Target, RNA 2',3'-cyclic phosphodiesterase from Bacteria candidate phyla: MTSRCFVSIDLPNSVKEYLGRLAHHDIYWIKWANPKNFHITLNFLGELKPERIEEARLVLKQVAALYQPFNIKLAEVEPSRDMLWLLPEDNETLASLQDELKDKLKGARLGKRERRSYMPHILLARSKTGRNMRPVIENFSQKEFVADKINLYESELTPGSATHRLIESFPLA

Starting minibinder: MTAEEIIRENVRLASEAVKAFRDGDPEAFAALRRVVRTMEENVSEEGQAEFLKRVMEENPDDDEGIEMLAELFG

Computed backbone of the complex, before any changes:
Amino acid sequence: MTSRCFVSIDLPNSVKEYLGRLAHHDIYWIKWANPKNFHITLNFLGELKPERIEEARLVLKQVAALYQPFNIKLAEVEPSRDMLWLLPEDNETLASLQDELKDKLKGARLGKRERRSYMPHILLARSKTGRNMRPVIENFSQKEFVADKINLYESELTPGSATHRLIESFPLA
Amino acid sequence: MTAEEIIRENVRLASEAVKAFRDGDPEAFAALRRVVRTMEENVSEEGQAEFLKRVMEENPDDDEGIEMLAELFG
């Protein structure tokens, strides 16, 4: 009846594969994210009925039409307590896109109320035991790619797993 | 305690923890991990799925915290 939805920018497969090769699977207390799921989240939409999903699609189409494809540079692996993140360099277009999407979704009564400032990131890993993450990646080379679409996904959450199913891609102008 | 009692208590605790996570409380991660540990040690996989479903239903505005909670299992 309802679908849990979010909006994201996907990484190219070559970048996902590179990031997947950085994992140290022999470290028993670290859970590495599935490379298939690497993405940069723009907005969470929560549980939506089909008619609300259609409204979200219209908003995403409108917002995508306002932006040209743009470059994202993935610059820094950041250990932070229980999490290991990959952060893009500061990117004014990415921030503007996220803010415009947030405003348009809010105007349509979609999307979640704003939390703290948007901080784009990719989740690489997290601790299984609560042990603080350390700089476990030694050989990260900076990667960059052209973001040329935003994606609407449905997710299904089960203990230990998230499965993402693409609903629609919205090309940038 | 029965499985249902454990689930009910931990839905309450998880709900507090996801709200704390939204608020930036530095203890929120530890609270989420304790709930997951309790559920894994005392409740079947089917009960764990029911627990997660209830937390999602009771906390519709806490997507990030709920996603974190789900990922902490296993």
């Amino acid at each position: 009846m309802t679908s849990r939805c979010f909006v994201s920018i996907d990484l190219p497969n070559s970048v996902k594969e590179y990031l997947g090769r950085l994992a140290h699977h022999d470290i028993y207390w670290i859970k590495w994210a599935n490379p298939k799921n690497f993405h940069i989240t723009l907005n969470f939409l929560g549980e939506l009925k089909p008619e609300r999903i259609e409204e979200a699609r219209l908003v995403l189409k409108q917002v995508a039409a306002l932006y040209q494809p743009f470059n994202i540079k993935l610059a820094e692996v950041e250990p932070s307590r229980d999490m290991l993140w990959l952060l893009p360099e500061d990117n004014e277009t990415l921030a503007s896109l996220q803010d415009e999407l947030k405003d348009k979704l809010k105007g349509a009564r979609l999307g979640k109320r704003e939390r703290r400032s948007y901080m784009p990131h990719i989740l690489l890993a997290r601790s299984k035991t609560g042990r603080n993450m350390r700089p476990v990646i030694e050989n990260f080379s900076q990667k960059e790619f052209v973001a040329d679409k935003i994606n609407l996904y449905e997710s299904e959450l089960t203990p230990g797993s998230a499965t993402h199913r693409l609903i629609e891609s919205f090309p940038l102008a | 305690m029965t499985a249902e009692e454990i689930i009910r208590e931990n839905v309450r605790l998880a709900s507090e923890a996801v709200k704390a996570f939204r608020d930036g409380d530095p203890e929120a991660f530890a609270a989420l991990r304790r709930v997951v540990r309790t559920m894994e040690e005392n409740v079947s996989e089917e009960g764990q799925a029911e627990f997660l479903k209830r937390v999602m239903e009771e906390n519709p505005d806490d997507d990030e915290g709920i996603e974190m909670l789900a990922e902490l299992f296993g």

All structures and binding changes described here come from computational prediction, and none has been measured in the lab.

## Variant 1: Glu64Asp and Phe73Leu

Changing Glu64 to Asp and Phe73 to Leu makes predicted binding weaker than in the starting design, which remains the template for further changes. Binder Glu64, in helix 4, lies against target Phe44. Phe73, in the C-terminal tail, touches target Pro159 and hydrogen-bonds through its backbone to target Lys31. The variant cannot be placed reliably on the target, and the effects of the two smaller side chains cannot be separated.

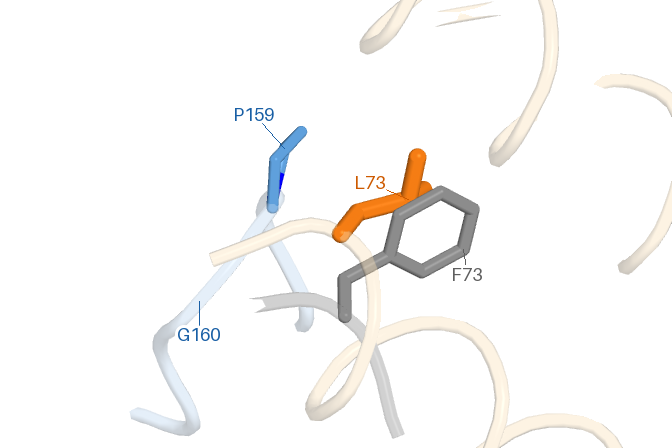
Phe73Leu near target Pro159 and Gly160, with the old side chain gray, the new one orange and target residues blue. Only one of the repeated predictions is pictured each time, with dashes for its possible hydrogen bonds; the text follows the consensus of the predictions, so the two can differ.

## Variant 2: Glu71Ile

Glu71Ile, in helix 4, leaves predicted binding about the same. The glutamate forms a salt bridge with target Arg126 and backbone hydrogen bonds with target Lys31 and Arg126, whereas isoleucine simply rests against Lys31. Those polar contacts appear replaceable. The template keeps Glu71.

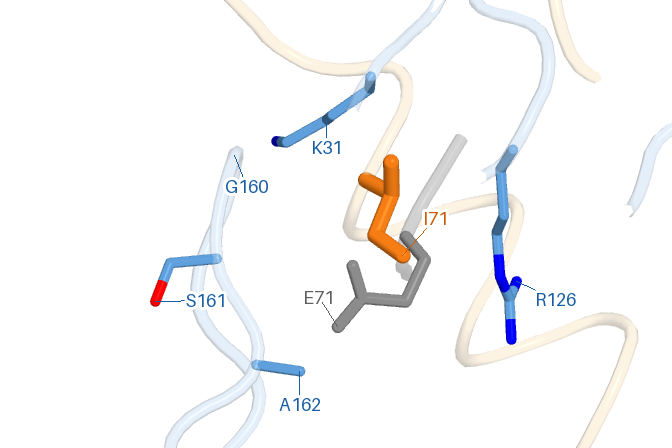
Glu71Ile with target Lys31, Arg126 and Gly160 to Ala162.

## Variant 3: Arg37Lys

No real change in affinity is expected from Arg37Lys, and it is not adopted. This helix 2 arginine only grazes target Lys128, and lysine finds no lasting partner, so there seems to be little at stake.

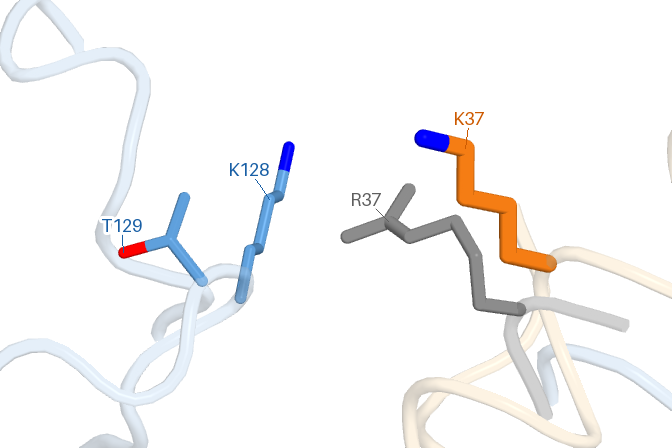
Arg37Lys with target Lys128 and Thr129.

## Variant 4: Arg33Lys

Arg33Lys, one helical turn earlier, is expected to reduce affinity. Binder Arg33 hydrogen-bonds to the backbone of target Lys128 and lies along Thr129 and Gly130 in the same loop. With lysine, the binding mode becomes uncertain. Since the charge is preserved, arginine's reach and flat guanidinium group probably matter. The template keeps Arg33.

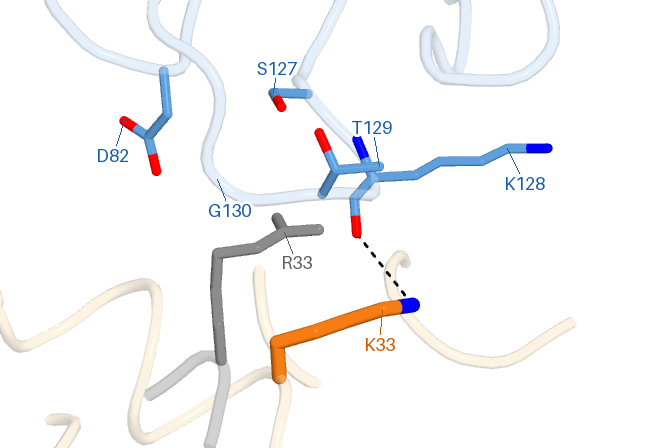
Arg33Lys with target Asp82 and Ser127 to Gly130.

## Variant 5: Arg33Asp and Leu52Tyr

With Arg33Asp and Leu52Tyr together, predicted binding is weaker, and no dependable complex emerges. Aspartate shortens the side chain that reaches the target's Lys128 loop and reverses its charge. Tyrosine puts a large ring where Leu52, in helix 3, fits against target Leu157, Thr158 and Pro159. Either could be responsible, and neither is kept.

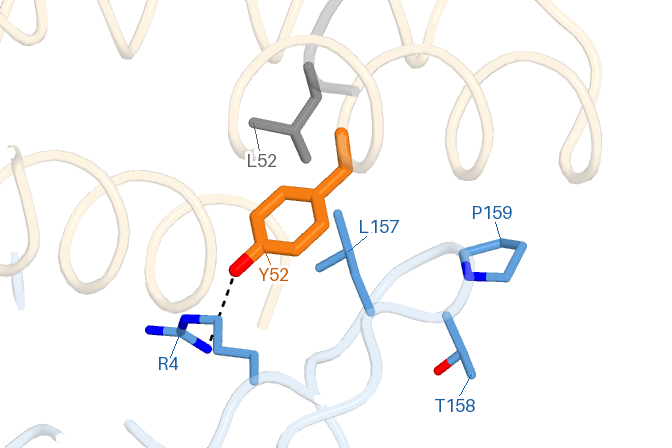
Leu52Tyr with target Arg4 and Leu157 to Pro159.

## Variant 6: Ile66Val

Ile66Val is expected to enhance affinity and becomes the template. In helix 4, isoleucine only brushes target Leu157, and valine brushes both Leu157 and target Arg4. Elsewhere, binder Pro60 gains packing and a backbone hydrogen bond with target Glu47, and binder Asp61 settles against target Lys112, while binder Glu71 loses its salt bridge. Removing one methyl group may let the neighboring loop seat more closely.

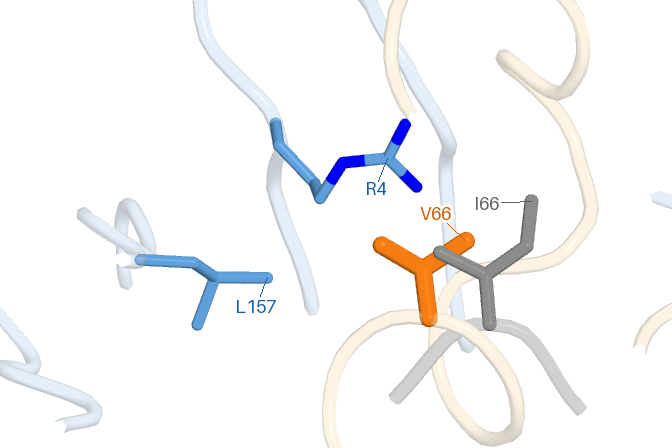
Ile66Val with target Arg4 and Leu157.

## Variant 7: Phe21Tyr

Predicted binding weakens with Phe21Tyr, so the template stays. This helix 1 phenylalanine has no consistent target contact, and tyrosine just reaches target Arg116. Binder Glu67 gains a salt bridge to target Arg4, but binder Pro60 loses its contacts with target Glu47. The added hydroxyl may shift the binder, though its own contacts do not explain the loss.

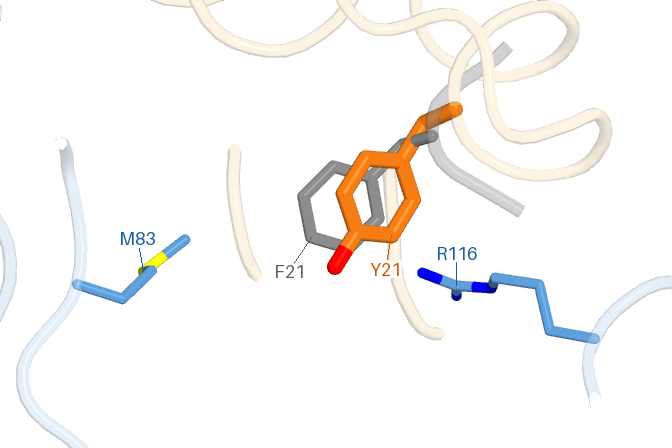
Phe21Tyr with target Met83 and Arg116.

## Variant 8: Glu67Lys

Glu67Lys makes predicted binding far weaker and is dropped. From helix 4, the glutamate lies against target Leu157 and Ala162 and hydrogen-bonds to target His164. The lysine variant has no trustworthy placement. A likely reason is that it removes a hydrogen-bond acceptor and brings positive charge close to target Arg4.

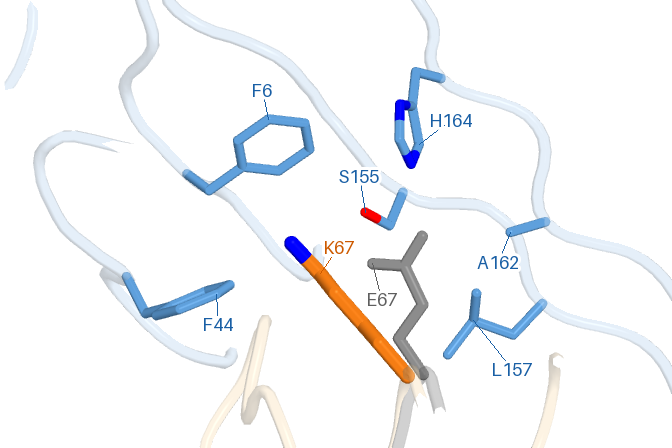
Glu67Lys laid onto the template's pose, with target Phe6, Phe44, Ser155, Leu157, Ala162 and His164.

## Variant 9: Asp63Glu

Asp63Glu, at the start of helix 4, is expected to lower affinity. Aspartate forms a salt bridge with target Arg4 and touches target Phe44. Glutamate keeps the Phe44 contact and makes a backbone hydrogen bond to Arg4, but its charge pairs with target Lys112 instead. Binder Pro60 loses its hold on target Glu47, and binder Arg22 approaches the like-charged target Arg115. The longer side chain may displace the binder, and the template keeps Asp63.

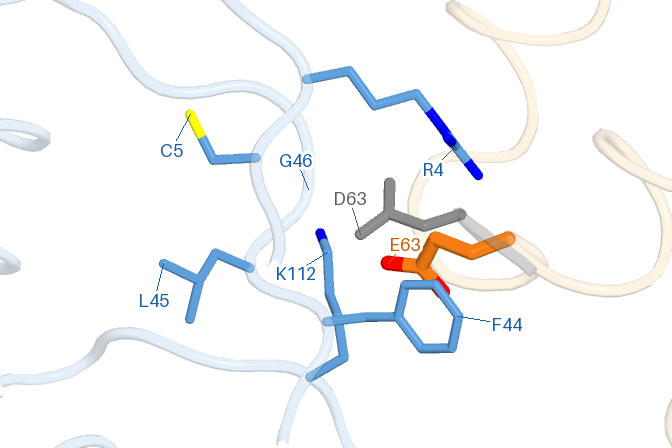
Asp63Glu with target Arg4, Cys5, Phe44 to Gly46 and Lys112.

## Variant 10: Val66Tyr and Ala70Tyr

A large drop in affinity is predicted for Val66Tyr with Ala70Tyr, and both are discarded. Val66 lightly touches target Arg4 and Leu157. Ala70, a turn further along helix 4, sits against Leu157 and shares a backbone-to-backbone hydrogen bond with target Gly160. The variant finds no convincing fit, plausibly because one or both rings crowd this close approach.

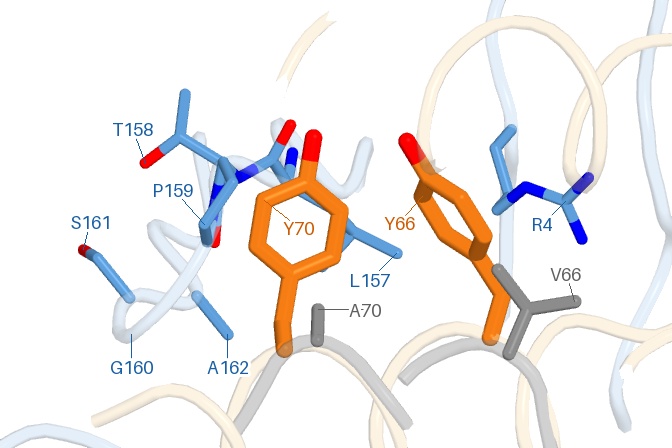
Val66Tyr and Ala70Tyr laid onto the template's pose, with target Arg4 and Leu157 to Ala162.

## Variant 11: Glu71Leu

Glu71Leu gives stronger predicted binding and is carried forward. In the template, glutamate touches target Arg126 and hydrogen-bonds to the backbone of target Ala162. Leucine instead nestles against target Lys31 and Ser161, while binder Phe29 gains contact with target Lys128 and binder Glu67 with Arg126. Isoleucine brought no gain here, so leucine's shape or greater helix preference may count, although the two were tried on different templates.

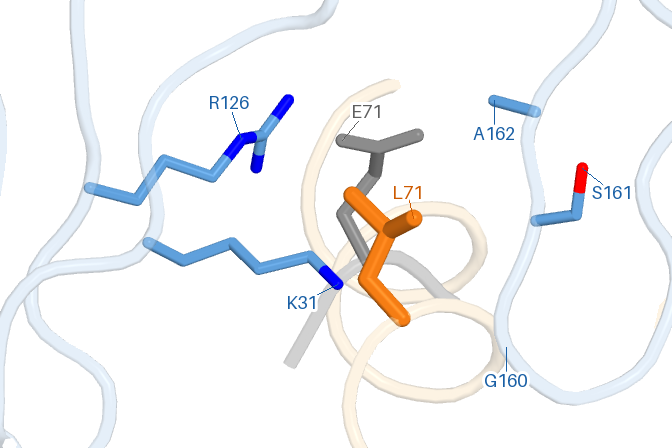
Glu71Leu with target Lys31, Arg126 and Gly160 to Ala162.

## Variant 12: Asp62Glu and Asp63Gly

Together, Asp62Glu and Asp63Gly are expected to enhance affinity, and the pair joins the template. Both positions, where a loop enters helix 4, keep their backbone hydrogen bonds to target Arg4, although glycine gives up the Arg4 salt bridge and the contact with target Phe44. Binder Phe29 moves from the target's Lys128 loop to target Asp82 and Arg126, and binder Arg33 gains a salt bridge with Asp82. The binder may be settling into a better orientation, but neither change can be credited alone.

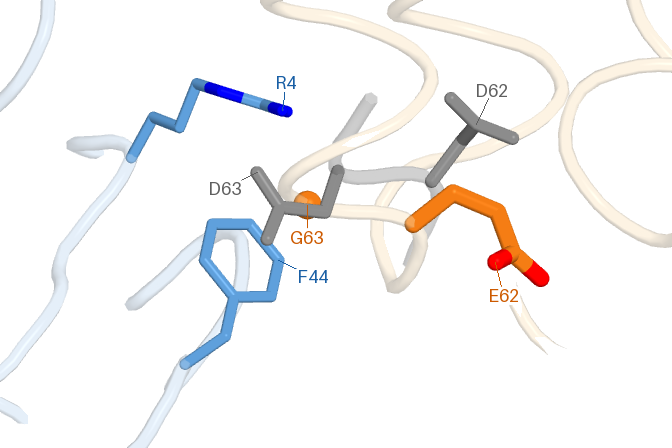
Asp62Glu and Asp63Gly with target Arg4 and Phe44.

## Variant 13: Leu52Ile

Predicted binding is much weaker with Leu52Ile, which is not retained. Leucine touches target Leu157, Thr158 and Pro159, while isoleucine reaches only the last two. Binder Glu62 and Val66 lose their contacts with target Arg4, which pairs with binder Glu67 instead, and binder Phe29 leaves target Arg126. Branching nearer the backbone seems to spoil a close fit, with effects across the interface.

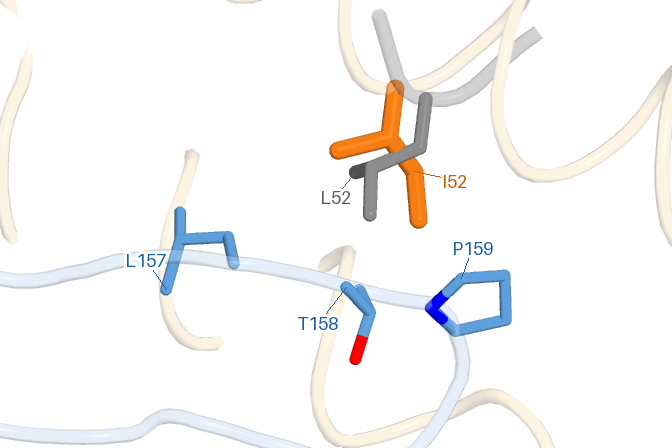
Leu52Ile with target Leu157, Thr158 and Pro159.

## Variant 14: Arg33Gln and Asp61Glu

Combining Arg33Gln with Asp61Glu is expected to reduce affinity, and the template is unchanged. Glutamine hydrogen-bonds to the backbone of target Ser127 and Lys128, but lacks arginine's salt bridge to target Asp82 and its packing along Lys128 to Gly130. In the binder's loop, Glu61 still touches target Lys112 without the salt bridge that aspartate makes. Binder Gly74 also loses its backbone hydrogen bond to Lys128. Either lost charge pair could contribute.

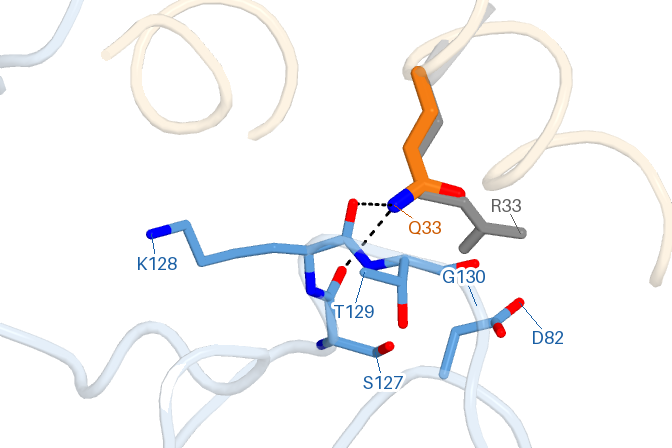
Arg33Gln with target Asp82 and Ser127 to Gly130.

## Variant 15: Phe29Gly

Phe29Gly, in helix 2, has little effect on predicted binding and is set aside. The ring lies against target Asp82 and Arg126, whereas glycine scarcely meets Asp82. Binder Gly74 gains a backbone hydrogen bond to target Lys31. The ring's contacts appear dispensable, or else this new bond offsets their loss.

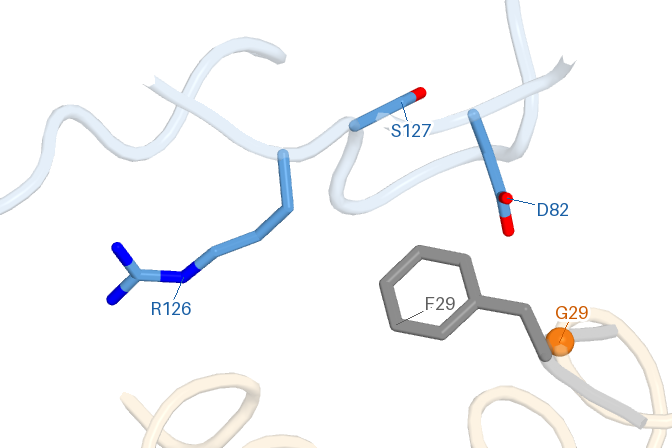
Phe29Gly with target Asp82, Arg126 and Ser127.

## Variant 16: Phe73Leu

On its own, Phe73Leu weakens predicted binding, so phenylalanine stays. Both side chains touch target Pro159, and the only contact lost is between binder Phe29 and target Arg126, which seemed dispensable in Phe29Gly. The contacts therefore explain little, though a flat aromatic ring often suits proline better than leucine does.

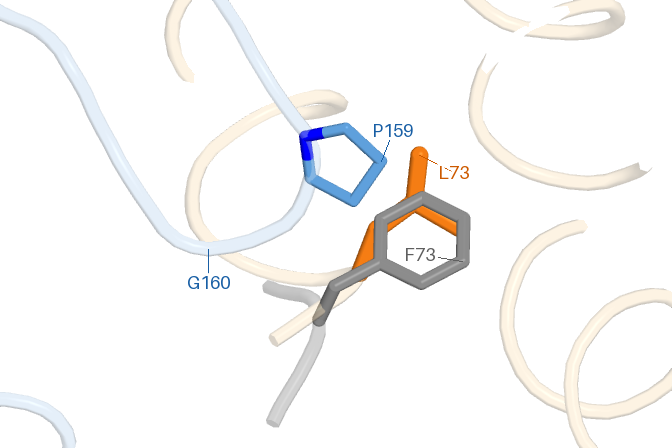
Phe73Leu with target Pro159 and Gly160.

## Variant 17: Leu72Met

Lower affinity is expected for Leu72Met, and it is not adopted. At the end of helix 4, leucine skims target Lys31, Arg126, Ser127 and Lys128, while methionine skims only Arg126. Binder Phe21, Phe29 and Arg33 lose packing against target Met83, Arg126 and Lys128, respectively. Leucine may help hold the binder's helices in position.

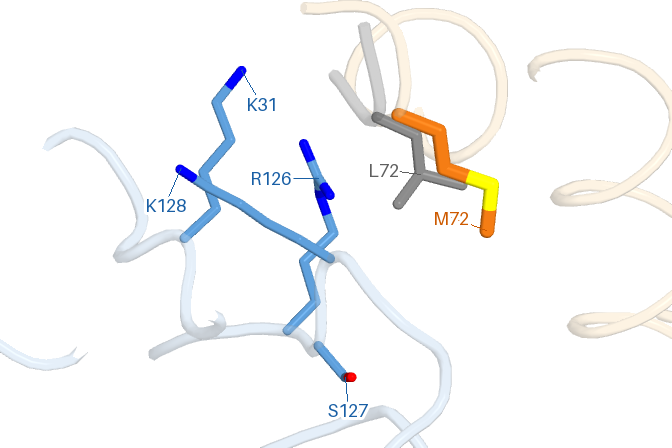
Leu72Met with target Lys31 and Arg126 to Lys128.

## What the predictions favor

The best design is variant 12, which carries Asp62Glu, Asp63Gly, Ile66Val and Glu71Leu. Its interface is modelled with confidence, and its predicted binding is far stronger than that of the starting design.

Final sequence: MTAEEIIRENVRLASEAVKAFRDGDPEAFAALRRVVRTMEENVSEEGQAEFLKRVMEENPDEGEGVEMLALLFG

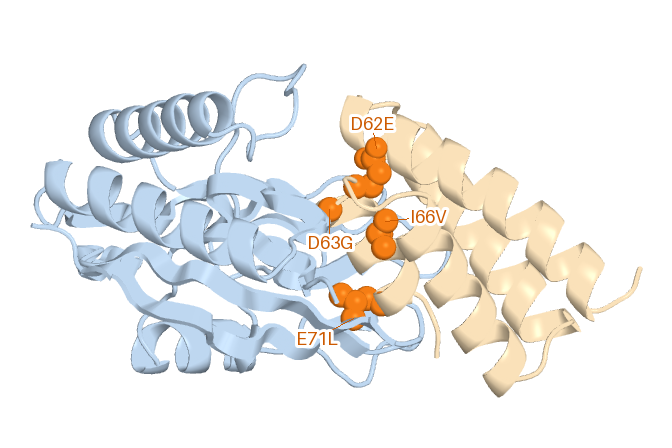
The final complex, with the target pale blue, the binder pale orange and side chains that differ from the start as orange spheres.

The predictions favor a close, mostly nonpolar fit around target Leu157 to Ala162. On the binder, this means leucine at 52, phenylalanine at 73 beside target Pro159, and leucine at 71 against target Arg126, Ser161 and Ala162. Small residues suit the same face, with valine at 66 and alanine at 70, and leucine is preferred to methionine at 72.

Polar contacts surround this patch. Binder position 67 favors glutamate, which hydrogen-bonds to target His164, and position 33 favors arginine, which spans target Asp82 and the Lys128 loop. Binder Glu62 and Gly63 hold target Arg4 through backbone hydrogen bonds, while binder Asp61 pairs with target Lys112. Binder positions 29 and 37 appear more tolerant.

The changes to avoid above all are lysine at 67, isoleucine at 52 and paired tyrosines at 66 and 70. Even conservative swaps, such as lysine at 33, glutamate at 63 or tyrosine at 21, are predicted to weaken binding, which suggests that this target is as sensitive to side-chain length and shape as to charge.